User: My target is a bacterial molybdopterin synthase sulfur carrier subunit, and my binder is a nanobody.

Target sequence: MKIKLLGFGIVREIFGNQSIEIDVDEGLTVSGLRGVLETKYPKMMSLKSYMIALDEEYADENQEISNLHEIAVIPPVSGG

Starting nanobody: EVQLVESGGGLVQPGGSLRLSCAASGFTNDASQESWVRQAPGKGLEWIGKIRLSGTIDYNPSLESLVTISRDNSKNTLYLQMNSLRAEDTATYYCARRGFGALLGGRMMDYWGQGTTVTVSS

Folding the sequences together gives this model.
Amino acid sequence: MKIKLLGFGIVREIFGNQSIEIDVDEGLTVSGLRGVLETKYPKMMSLKSYMIALDEEYADENQEISNLHEIAVIPPVSGG
Amino acid sequence: EVQLVESGGGLVQPGGSLRLSCAASGFTNDASQESWVRQAPGKGLEWIGKIRLSGTIDYNPSLESLVTISRDNSKNTLYLQMNSLRAEDTATYYCARRGFGALLGGRMMDYWGQGTTVTVSS
């Protein structure tokens, strides 16, 4: 399935765009998505505590992702 | 420091139009949703509309034909255009911002302005 990821702050710079589109297997979890992102964009590994939100709510790591979700990748708040 | 400051309120006659502004300062996080909310005297809060993280604007269906939300990124300012104002639109109008950040387990932080008062009266 194709999913669209919205990037914010430094994540936009890592993506090279405000958003990216990637192909993933159906049933992928949030934790699985982190693995996909960090493989495709190694600089994501330098962000020790980025969060994933689905439909404007922070998601559990075991939560499954669908192509109907509005997916946001949110870096740590800059400056603390 | 982080601040939201509403302006543009005042006395207006029924049928009139008014544009409210919400100037934001001190925010460094671009992952946020922005909203307009109002409170009539003696009543609860009424949601007017919001700009989602994606930039999509959602309106309260009962107000959608009467209001327009827009943003000027160069001025870091959110706007609420109101038309065909009625006495029941008399309220204090607030802008609010919900910041999404990964600090301390991904807490969402809500910020509110002081409000600007609109009185619709002849």

What is the site like?

Reply: It combines hydrophobic target residues, including Phe8, Met51, Tyr58, Ile74 and the Pro75 to Val77 loop, with acidic Glu56, Glu57 and Glu70 and basic Arg12. Numbering is sequential along each chain, without an antibody scheme. Every binding verdict comes from a predicted interface, so structures and outcomes are computed, not measured. Each variant is built on and compared with the reference, the best design so far.

User: The starting nanobody has no reliable pose, so its contacts are unknown. Tell me what changing glycine 99 to valine, in CDR3, does to affinity.

Reply: It raises predicted affinity, and this variant becomes the reference. Val99 makes no consistent contact with the target, so contacts don't explain the gain. Valine may restrict a flexible loop to a more useful shape.

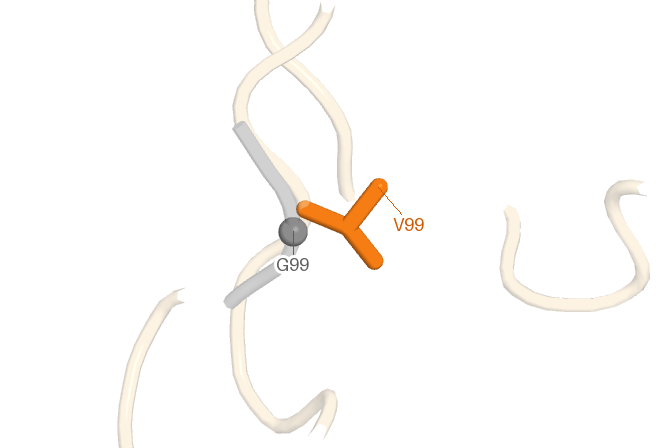
Glycine 99 to valine, with the old residue gray and the new orange; target residues, blue in close-ups, are too distant to appear. Here and below, any dashes link polar atoms that lie close in one sampled model; the discussion ignores those that don't recur across predictions.

User: Phe100 in CDR3 rests against the target's Glu56, Tyr58 and Ile74. Is binding up, down or flat after changing phenylalanine 100 to leucine?

Reply: Down, in the prediction, so Phe100 stays. The variant cannot be placed reliably on the target. Leucine is hydrophobic too, but probably cannot cover this patch as a broad, flat ring does.

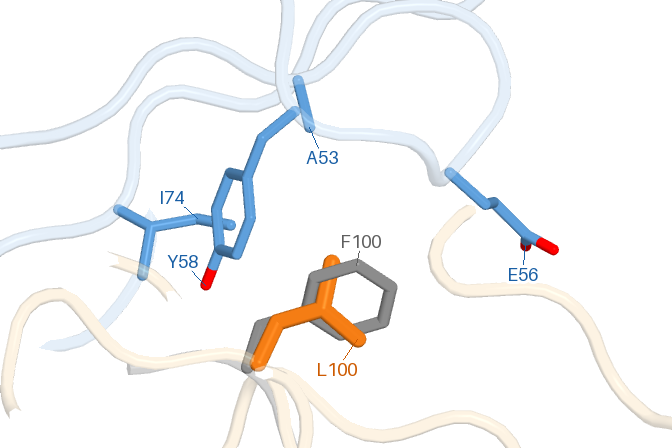
Phenylalanine 100 to leucine, with target Ala53, Glu56, Tyr58 and Ile74.

User: Gly106 in CDR3 grazes the target's Met51 and Tyr58. Is binding preserved in the glycine 106 to serine variant?

Reply: Yes, predicted binding is essentially preserved, and the reference stands. Ser106 has no lasting target contact, which suggests those glancing touches contribute little.

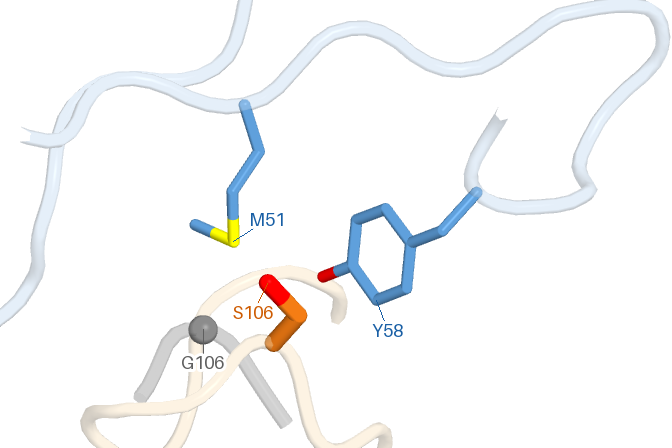
Glycine 106 to serine, with target Met51 and Tyr58.

User: Gln33 in CDR1 only brushes the target's Glu56. Is binding worse or better with glutamine 33 to asparagine?

Reply: Better, as modelled, and Asn33 joins Val99 in the reference. It sits against Glu56 and hydrogen bonds to it. The side chain is one carbon shorter, which likely positions the same amide group better and leaves less flexibility to lose on binding.

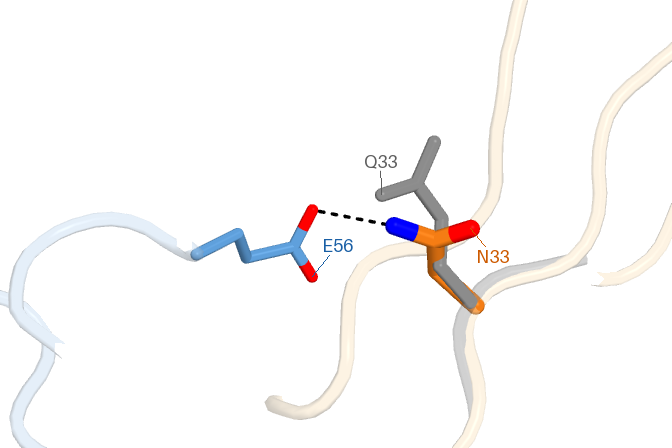
Glutamine 33 to asparagine, with target Glu56.

User: The binder's Phe100 still lies against target Glu56, Tyr58 and Ile74. Can the phenylalanine 100 to asparagine variant out-bind the reference?

Reply: No, it is predicted to fall far short, and Phe100 is kept. No dependable pose emerges. A small polar amide presumably offers little to the nonpolar surfaces of Tyr58 and Ile74, and is costly to pull out of water.

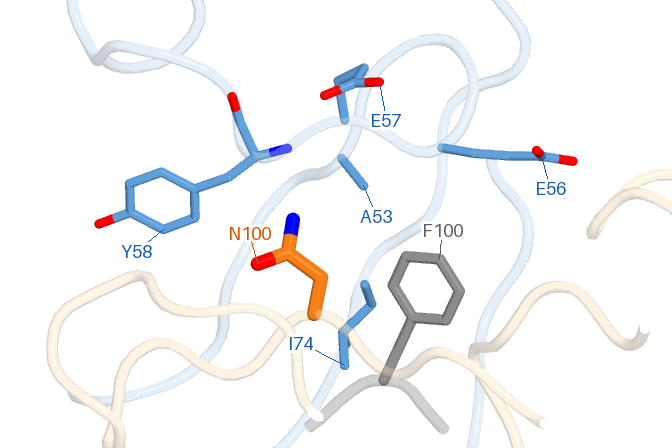
Phenylalanine 100 to asparagine, with target Glu56, Glu57, Tyr58 and Ile74.

User: Arg52 in CDR2 leans on the target's Glu56 and forms a salt bridge with its Glu70. Tell me what arginine 52 to serine does to affinity.

Reply: It lowers predicted affinity, so Arg52 stays. Ser52 hydrogen bonds to Glu70, and the binder's Ser54 settles against that glutamate too. These neutral contacts apparently cannot replace a long, positive side chain between acidic residues.

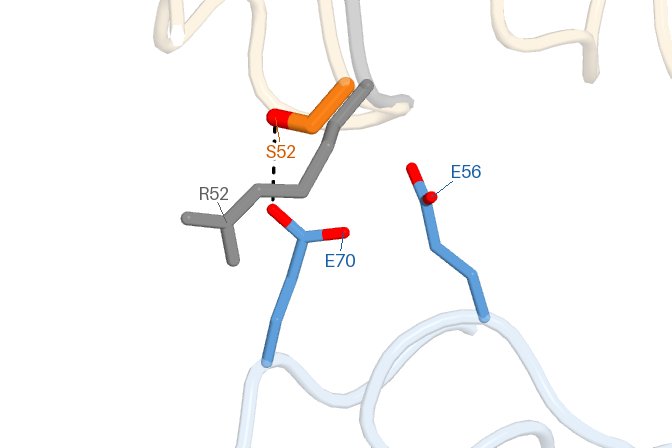
Arginine 52 to serine, with target Glu56 and Glu70.

User: In the current reference, the binder's Gly106 backbone hydrogen bonds to target Tyr58. Up, down or flat after glycine 106 to leucine?

Reply: Flat, by prediction, and the change is not kept. Leu106 finds no stable partner, while the neighbouring Arg107 gains a backbone hydrogen bond to Tyr58 and lies against it. The loop seems able to hand this job from one residue to the next.

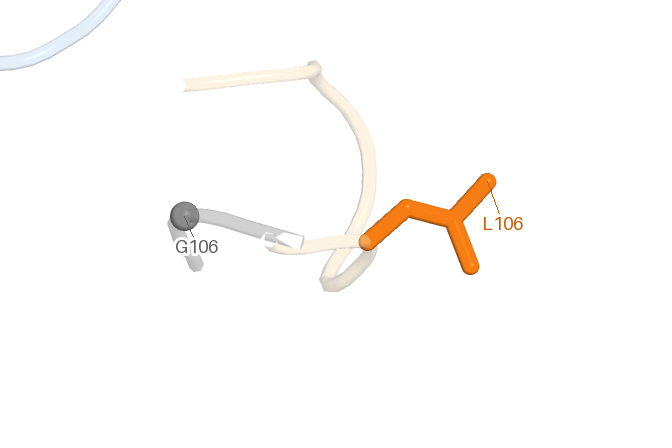
Glycine 106 to leucine, with the old binder overlaid on the new pose and no target residue near enough to draw.

User: Take the binder's Phe100 again, against target Glu56, Tyr58 and Ile74. Is binding preserved with phenylalanine 100 to isoleucine?

Reply: No, computed binding is greatly reduced, so Phe100 remains. Ile100 still meets Glu56 and Ile74 but loses Tyr58. Together with the leucine result, this suggests that the position needs the reach and shape of an aromatic ring, beyond simple hydrophobicity.

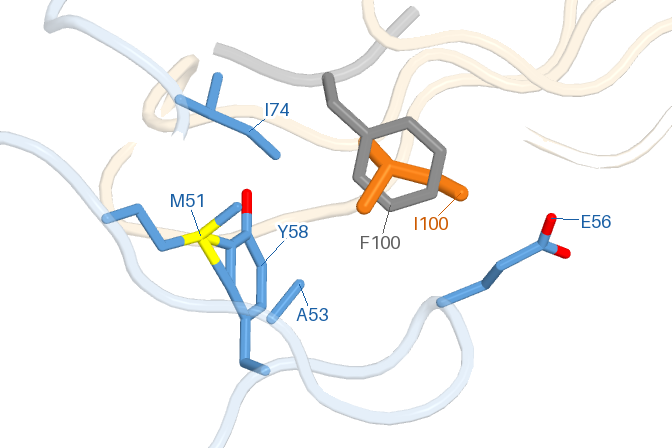
Phenylalanine 100 to isoleucine, with target Met51, Glu56, Tyr58 and Ile74.

User: Ser54 in CDR2 hydrogen bonds to the target's Glu70. Is binding worse or better with serine 54 to leucine?

Reply: Far worse in the prediction, and Ser54 stays. Leu54 contacts target Leu6 and Glu70 without the hydrogen bond. In CDR3, Ala102 gains contact with target Tyr50 and Met51, and Leu103 with target Pro76, while Gly106 loses its backbone bond to target Tyr58. Covering a carboxylate with a greasy group while removing its polar partner probably costs more than the added packing returns.

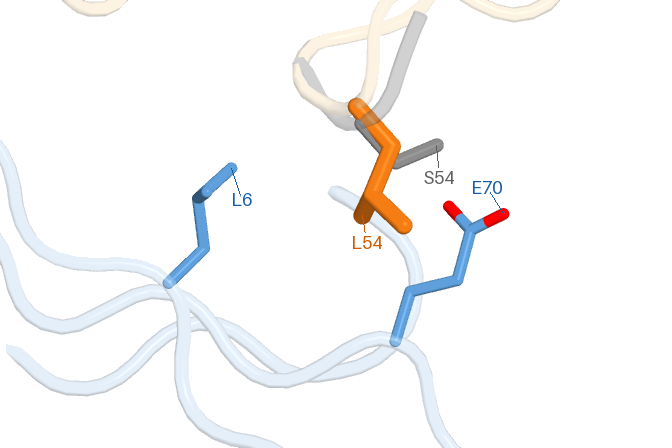
Serine 54 to leucine, with target Leu6 and Glu70.

User: Leu53 in CDR2 nestles against the target's Phe8 and Glu56, and its backbone hydrogen bonds to that glutamate. Can leucine 53 to tyrosine out-bind the reference?

Reply: No, its modelled binding falls far short, so Leu53 is retained. Without a trustworthy pose there are no new contacts to read. The longer, rigid side chain may not fit where leucine does, which could also disturb the backbone bond.

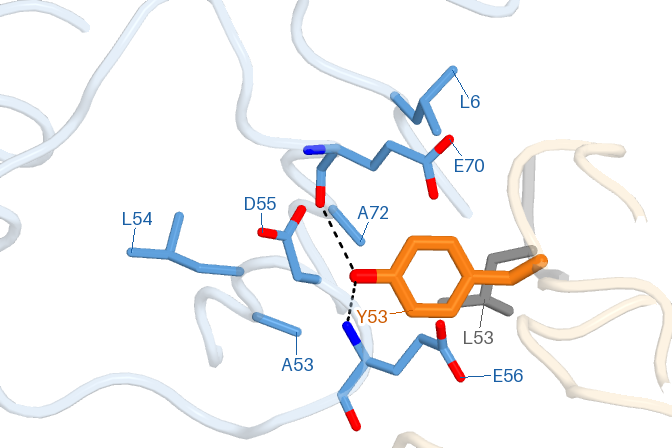
Leucine 53 to tyrosine, with target residues including Leu6, Glu56, Glu70 and Ala72.

User: Asp30 in CDR1 touches target Phe8, hydrogen bonds to the backbone of target Gly9 and forms a salt bridge with target Arg12. Tell me what aspartate 30 to arginine does to affinity.

Reply: It lowers the expected affinity, and Asp30 stays. Arg30 holds no steady contact. The likely cause is that it brings a positive charge toward Arg12 and cannot accept the hydrogen bond from Gly9.

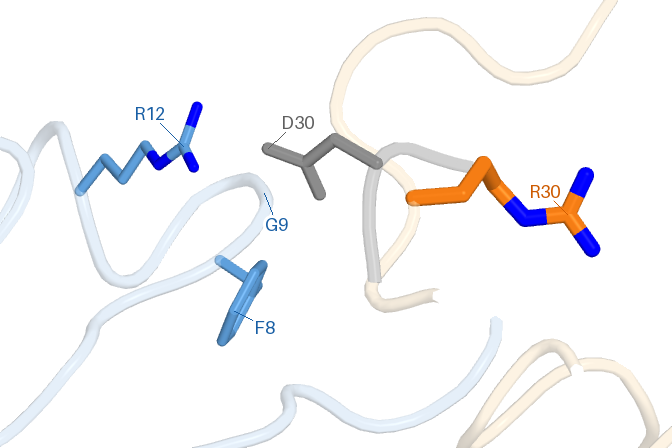
Aspartate 30 to arginine, with target Phe8, Gly9 and Arg12.

User: Leu103 in CDR3 just skims the target's Val77 and Ser78. Up, down or flat after leucine 103 to aspartate?

Reply: Up, as predicted, and Asp103 joins Val99 and Asn33 in the reference. It fits against target Pro76 and Val77 and hydrogen bonds to the Val77 backbone. The binder's Ala102 gains contact with target Ser49 and Tyr50, plus a backbone-to-backbone hydrogen bond with target Pro75, although binder Gly106 loses its bond to target Tyr58. Aspartate is a good partner for an exposed backbone NH, and probably anchors this stretch of CDR3.

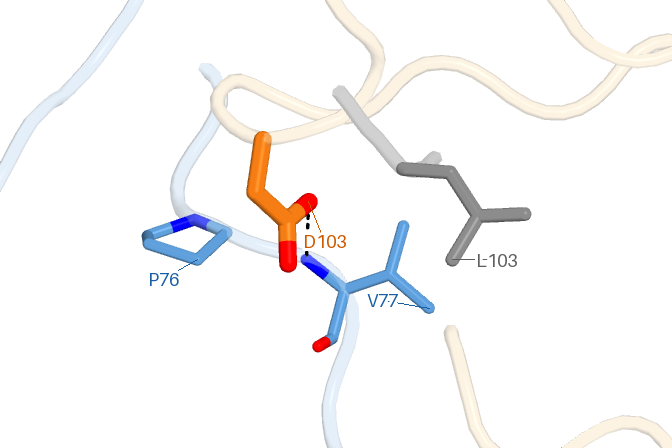
Leucine 103 to aspartate, with target Pro76 and Val77 and the old binder overlaid on the new pose.

User: With the binder's Asp103 now against target Pro76 and bonded to Val77, is binding preserved with aspartate 103 to phenylalanine?

Reply: No, predicted binding is sharply reduced, so Asp103 stays. Phe103 touches target Gly79 instead. The binder's Ala102 loses the contacts it just gained, while its Gly106 regains the bond to target Tyr58. This reversal supports the idea that a polar anchor, which neither leucine nor phenylalanine supplies, seats the loop.

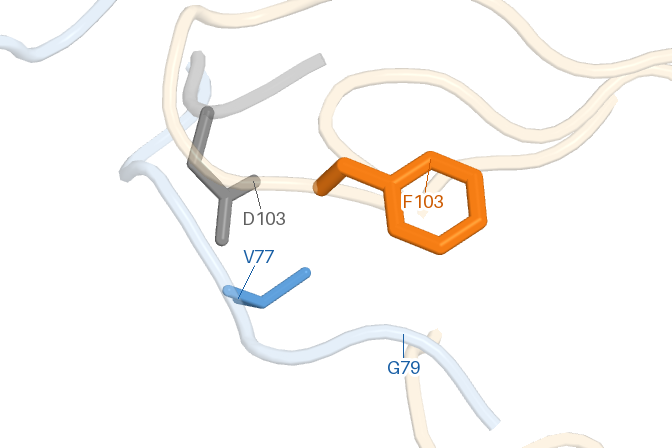
Aspartate 103 to phenylalanine, with target Val77 and Gly79 and the old binder overlaid on the new pose.

User: The binder's Phe100 continues to cover target Glu56, Tyr58 and Ile74. Is binding worse or better with phenylalanine 100 to tyrosine?

Reply: Neither; it is about unchanged in the prediction, and the reference keeps Phe100. Tyr100 holds the same partners and adds a hydrogen bond to the Glu56 backbone. The ring appears to be what matters, and the new bond may only repay the cost of taking the hydroxyl out of water.

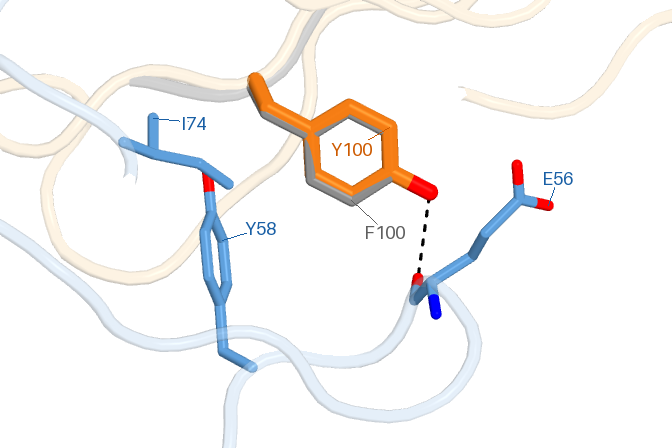
Phenylalanine 100 to tyrosine, with target Glu56, Tyr58 and Ile74.

User: Ala31 in CDR1 sits against the target's Phe8. Can alanine 31 to tyrosine out-bind the reference?

Reply: No, it is computed to fall far short, so Ala31 stays. Tyr31 spreads over target Phe8, Gly9, Ile74, Pro75 and Val77, and binder Arg98 gains a salt bridge with target Glu57. However, the binder's Asp30 loses its hold on target Phe8, Gly9 and Arg12. The bulky ring seems to displace a neighbour whose interactions are worth more than the new ones.

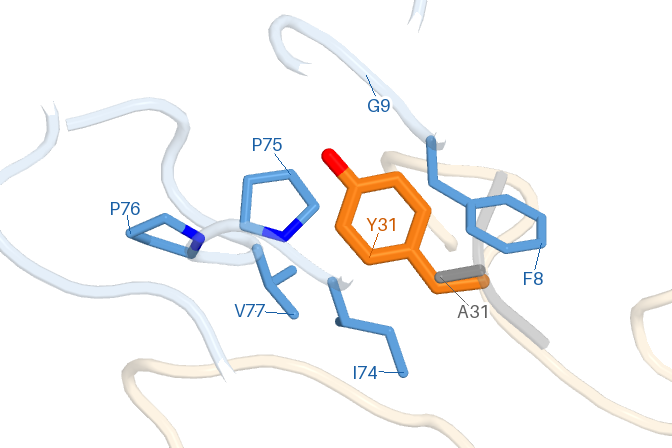
Alanine 31 to tyrosine, with target Phe8, Gly9 and Ile74 through Val77.

User: Arg107 in CDR3 hydrogen bonds through its backbone to the target's Tyr58. Tell me what arginine 107 to leucine does to affinity.

Reply: It leaves predicted affinity about the same, and the reference stands. Leu107 keeps the bond, though the binder's Met108 loses contact with target Glu57. A backbone interaction plausibly depends little on the side chain attached.

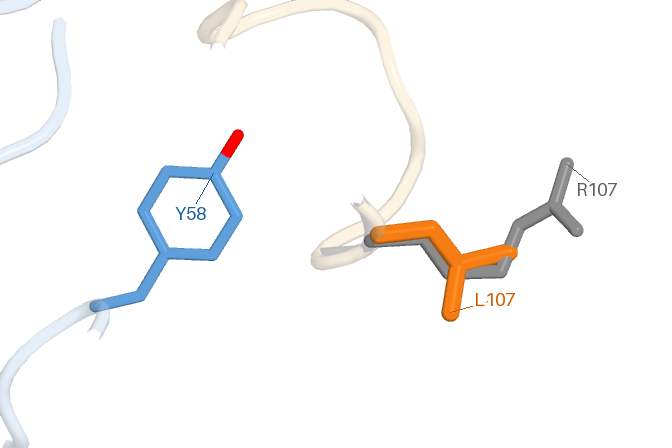
Arginine 107 to leucine, with target Tyr58.

User: Starting from that same backbone bond to target Tyr58, is binding up, down or flat after arginine 107 to tyrosine?

Reply: Flat, as modelled, so Arg107 remains. Tyr107 also keeps the bond, while the binder's Arg52 loses some packing against target Glu70. Charged, aliphatic and aromatic residues fare alike here, which again points to the backbone.

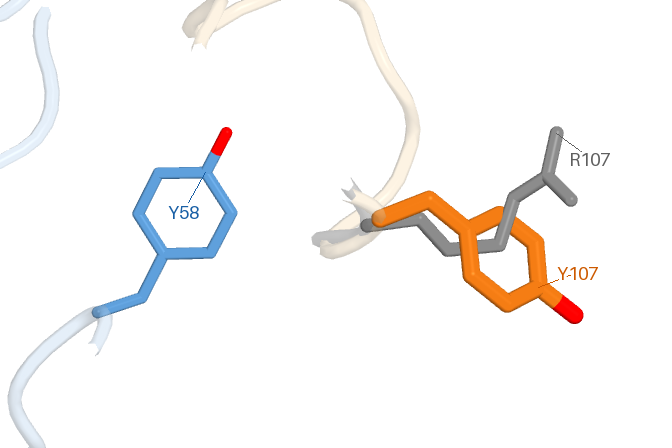
Arginine 107 to tyrosine, with target Tyr58.

User: The binder's Leu53 lies against target Phe8 and Glu56, with its backbone bonded to the latter. Is binding preserved with leucine 53 to aspartate?

Reply: No, expected binding drops steeply, and Leu53 stays. The variant has no convincing pose. Aspartate probably removes hydrophobic cover from Phe8 while placing a negative charge beside Glu56. Given the tyrosine result, both shape and nonpolar character seem to count.

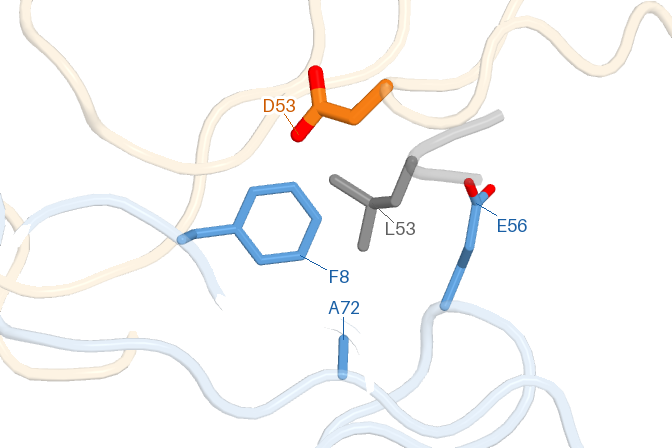
Leucine 53 to aspartate, overlaid on the earlier design's pose, with target Phe8, Glu56 and Ala72.

User: Thr28 in CDR1 has no persistent target contact. Is binding worse or better with threonine 28 to serine?

Reply: Neither; predicted binding is about the same, and Thr28 is kept. Ser28 lightly touches target Val77, and the binder's Asn29 comes to rest against it too. These contacts are probably too peripheral to matter.

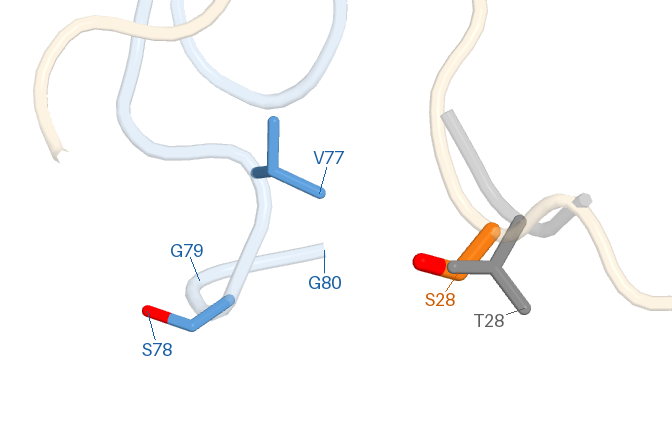
Threonine 28 to serine, with target Val77, Ser78, Gly79 and Gly80.

User: Which design comes out best overall?

Reply: The one combining glycine 99 to valine, glutamine 33 to asparagine and leucine 103 to aspartate. It is predicted to bind far better than the start, and its interface is modelled with confidence.

Its sequence: EVQLVESGGGLVQPGGSLRLSCAASGFTNDASNESWVRQAPGKGLEWIGKIRLSGTIDYNPSLESLVTISRDNSKNTLYLQMNSLRAEDTATYYCARRVFGADLGGRMMDYWGQGTTVTVSS

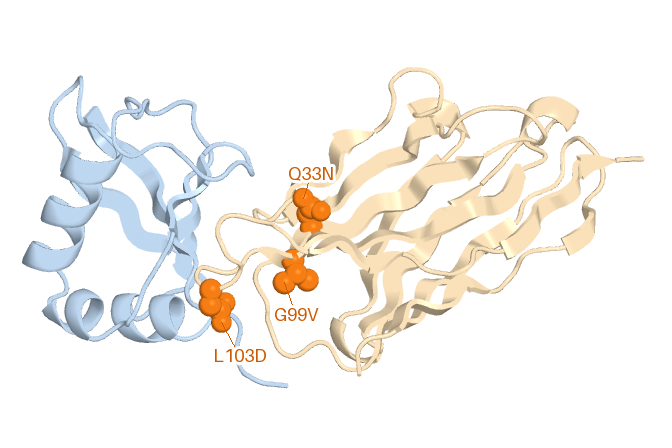
The whole final complex, with the target pale blue, the binder pale orange and side chains that differ from the start as orange spheres.

User: What does this target want from a binder?

Reply: Around the target's Glu56 and Glu70, the predictions favor hydrogen bond donors and positive charges. The binder supplies Asn33, Arg52 and Ser54, along with Lys50, whose salt bridge to Glu56 no variant tests. Near the target's Arg12 the preference reverses, favoring the binder's acidic Asp30.

For packing, they favor phenylalanine or tyrosine at binder position 100, against target Tyr58 and Ile74, and the binder's Leu53 and small Ala31 against target Phe8. Along the target's Pro75 to Val77 loop, they favor hydrogen bonds to the backbone, made by binder Asp103 and Ala102. Valine is preferred to glycine at binder position 99, perhaps for loop shape. The binder's Gly101, Leu104 and Met108 also make contact but are not varied, while positions 28, 106 and 107 tolerate the changes tried.

In the binder, the predictions argue against losing the ring at 100, putting tyrosine or aspartate at 53, removing the charge at 52, reversing it at 30, or placing bulky, largely nonpolar side chains at 31, 54 or 103. Extra contact does not help in these models when it comes at the expense of a well-placed polar side chain.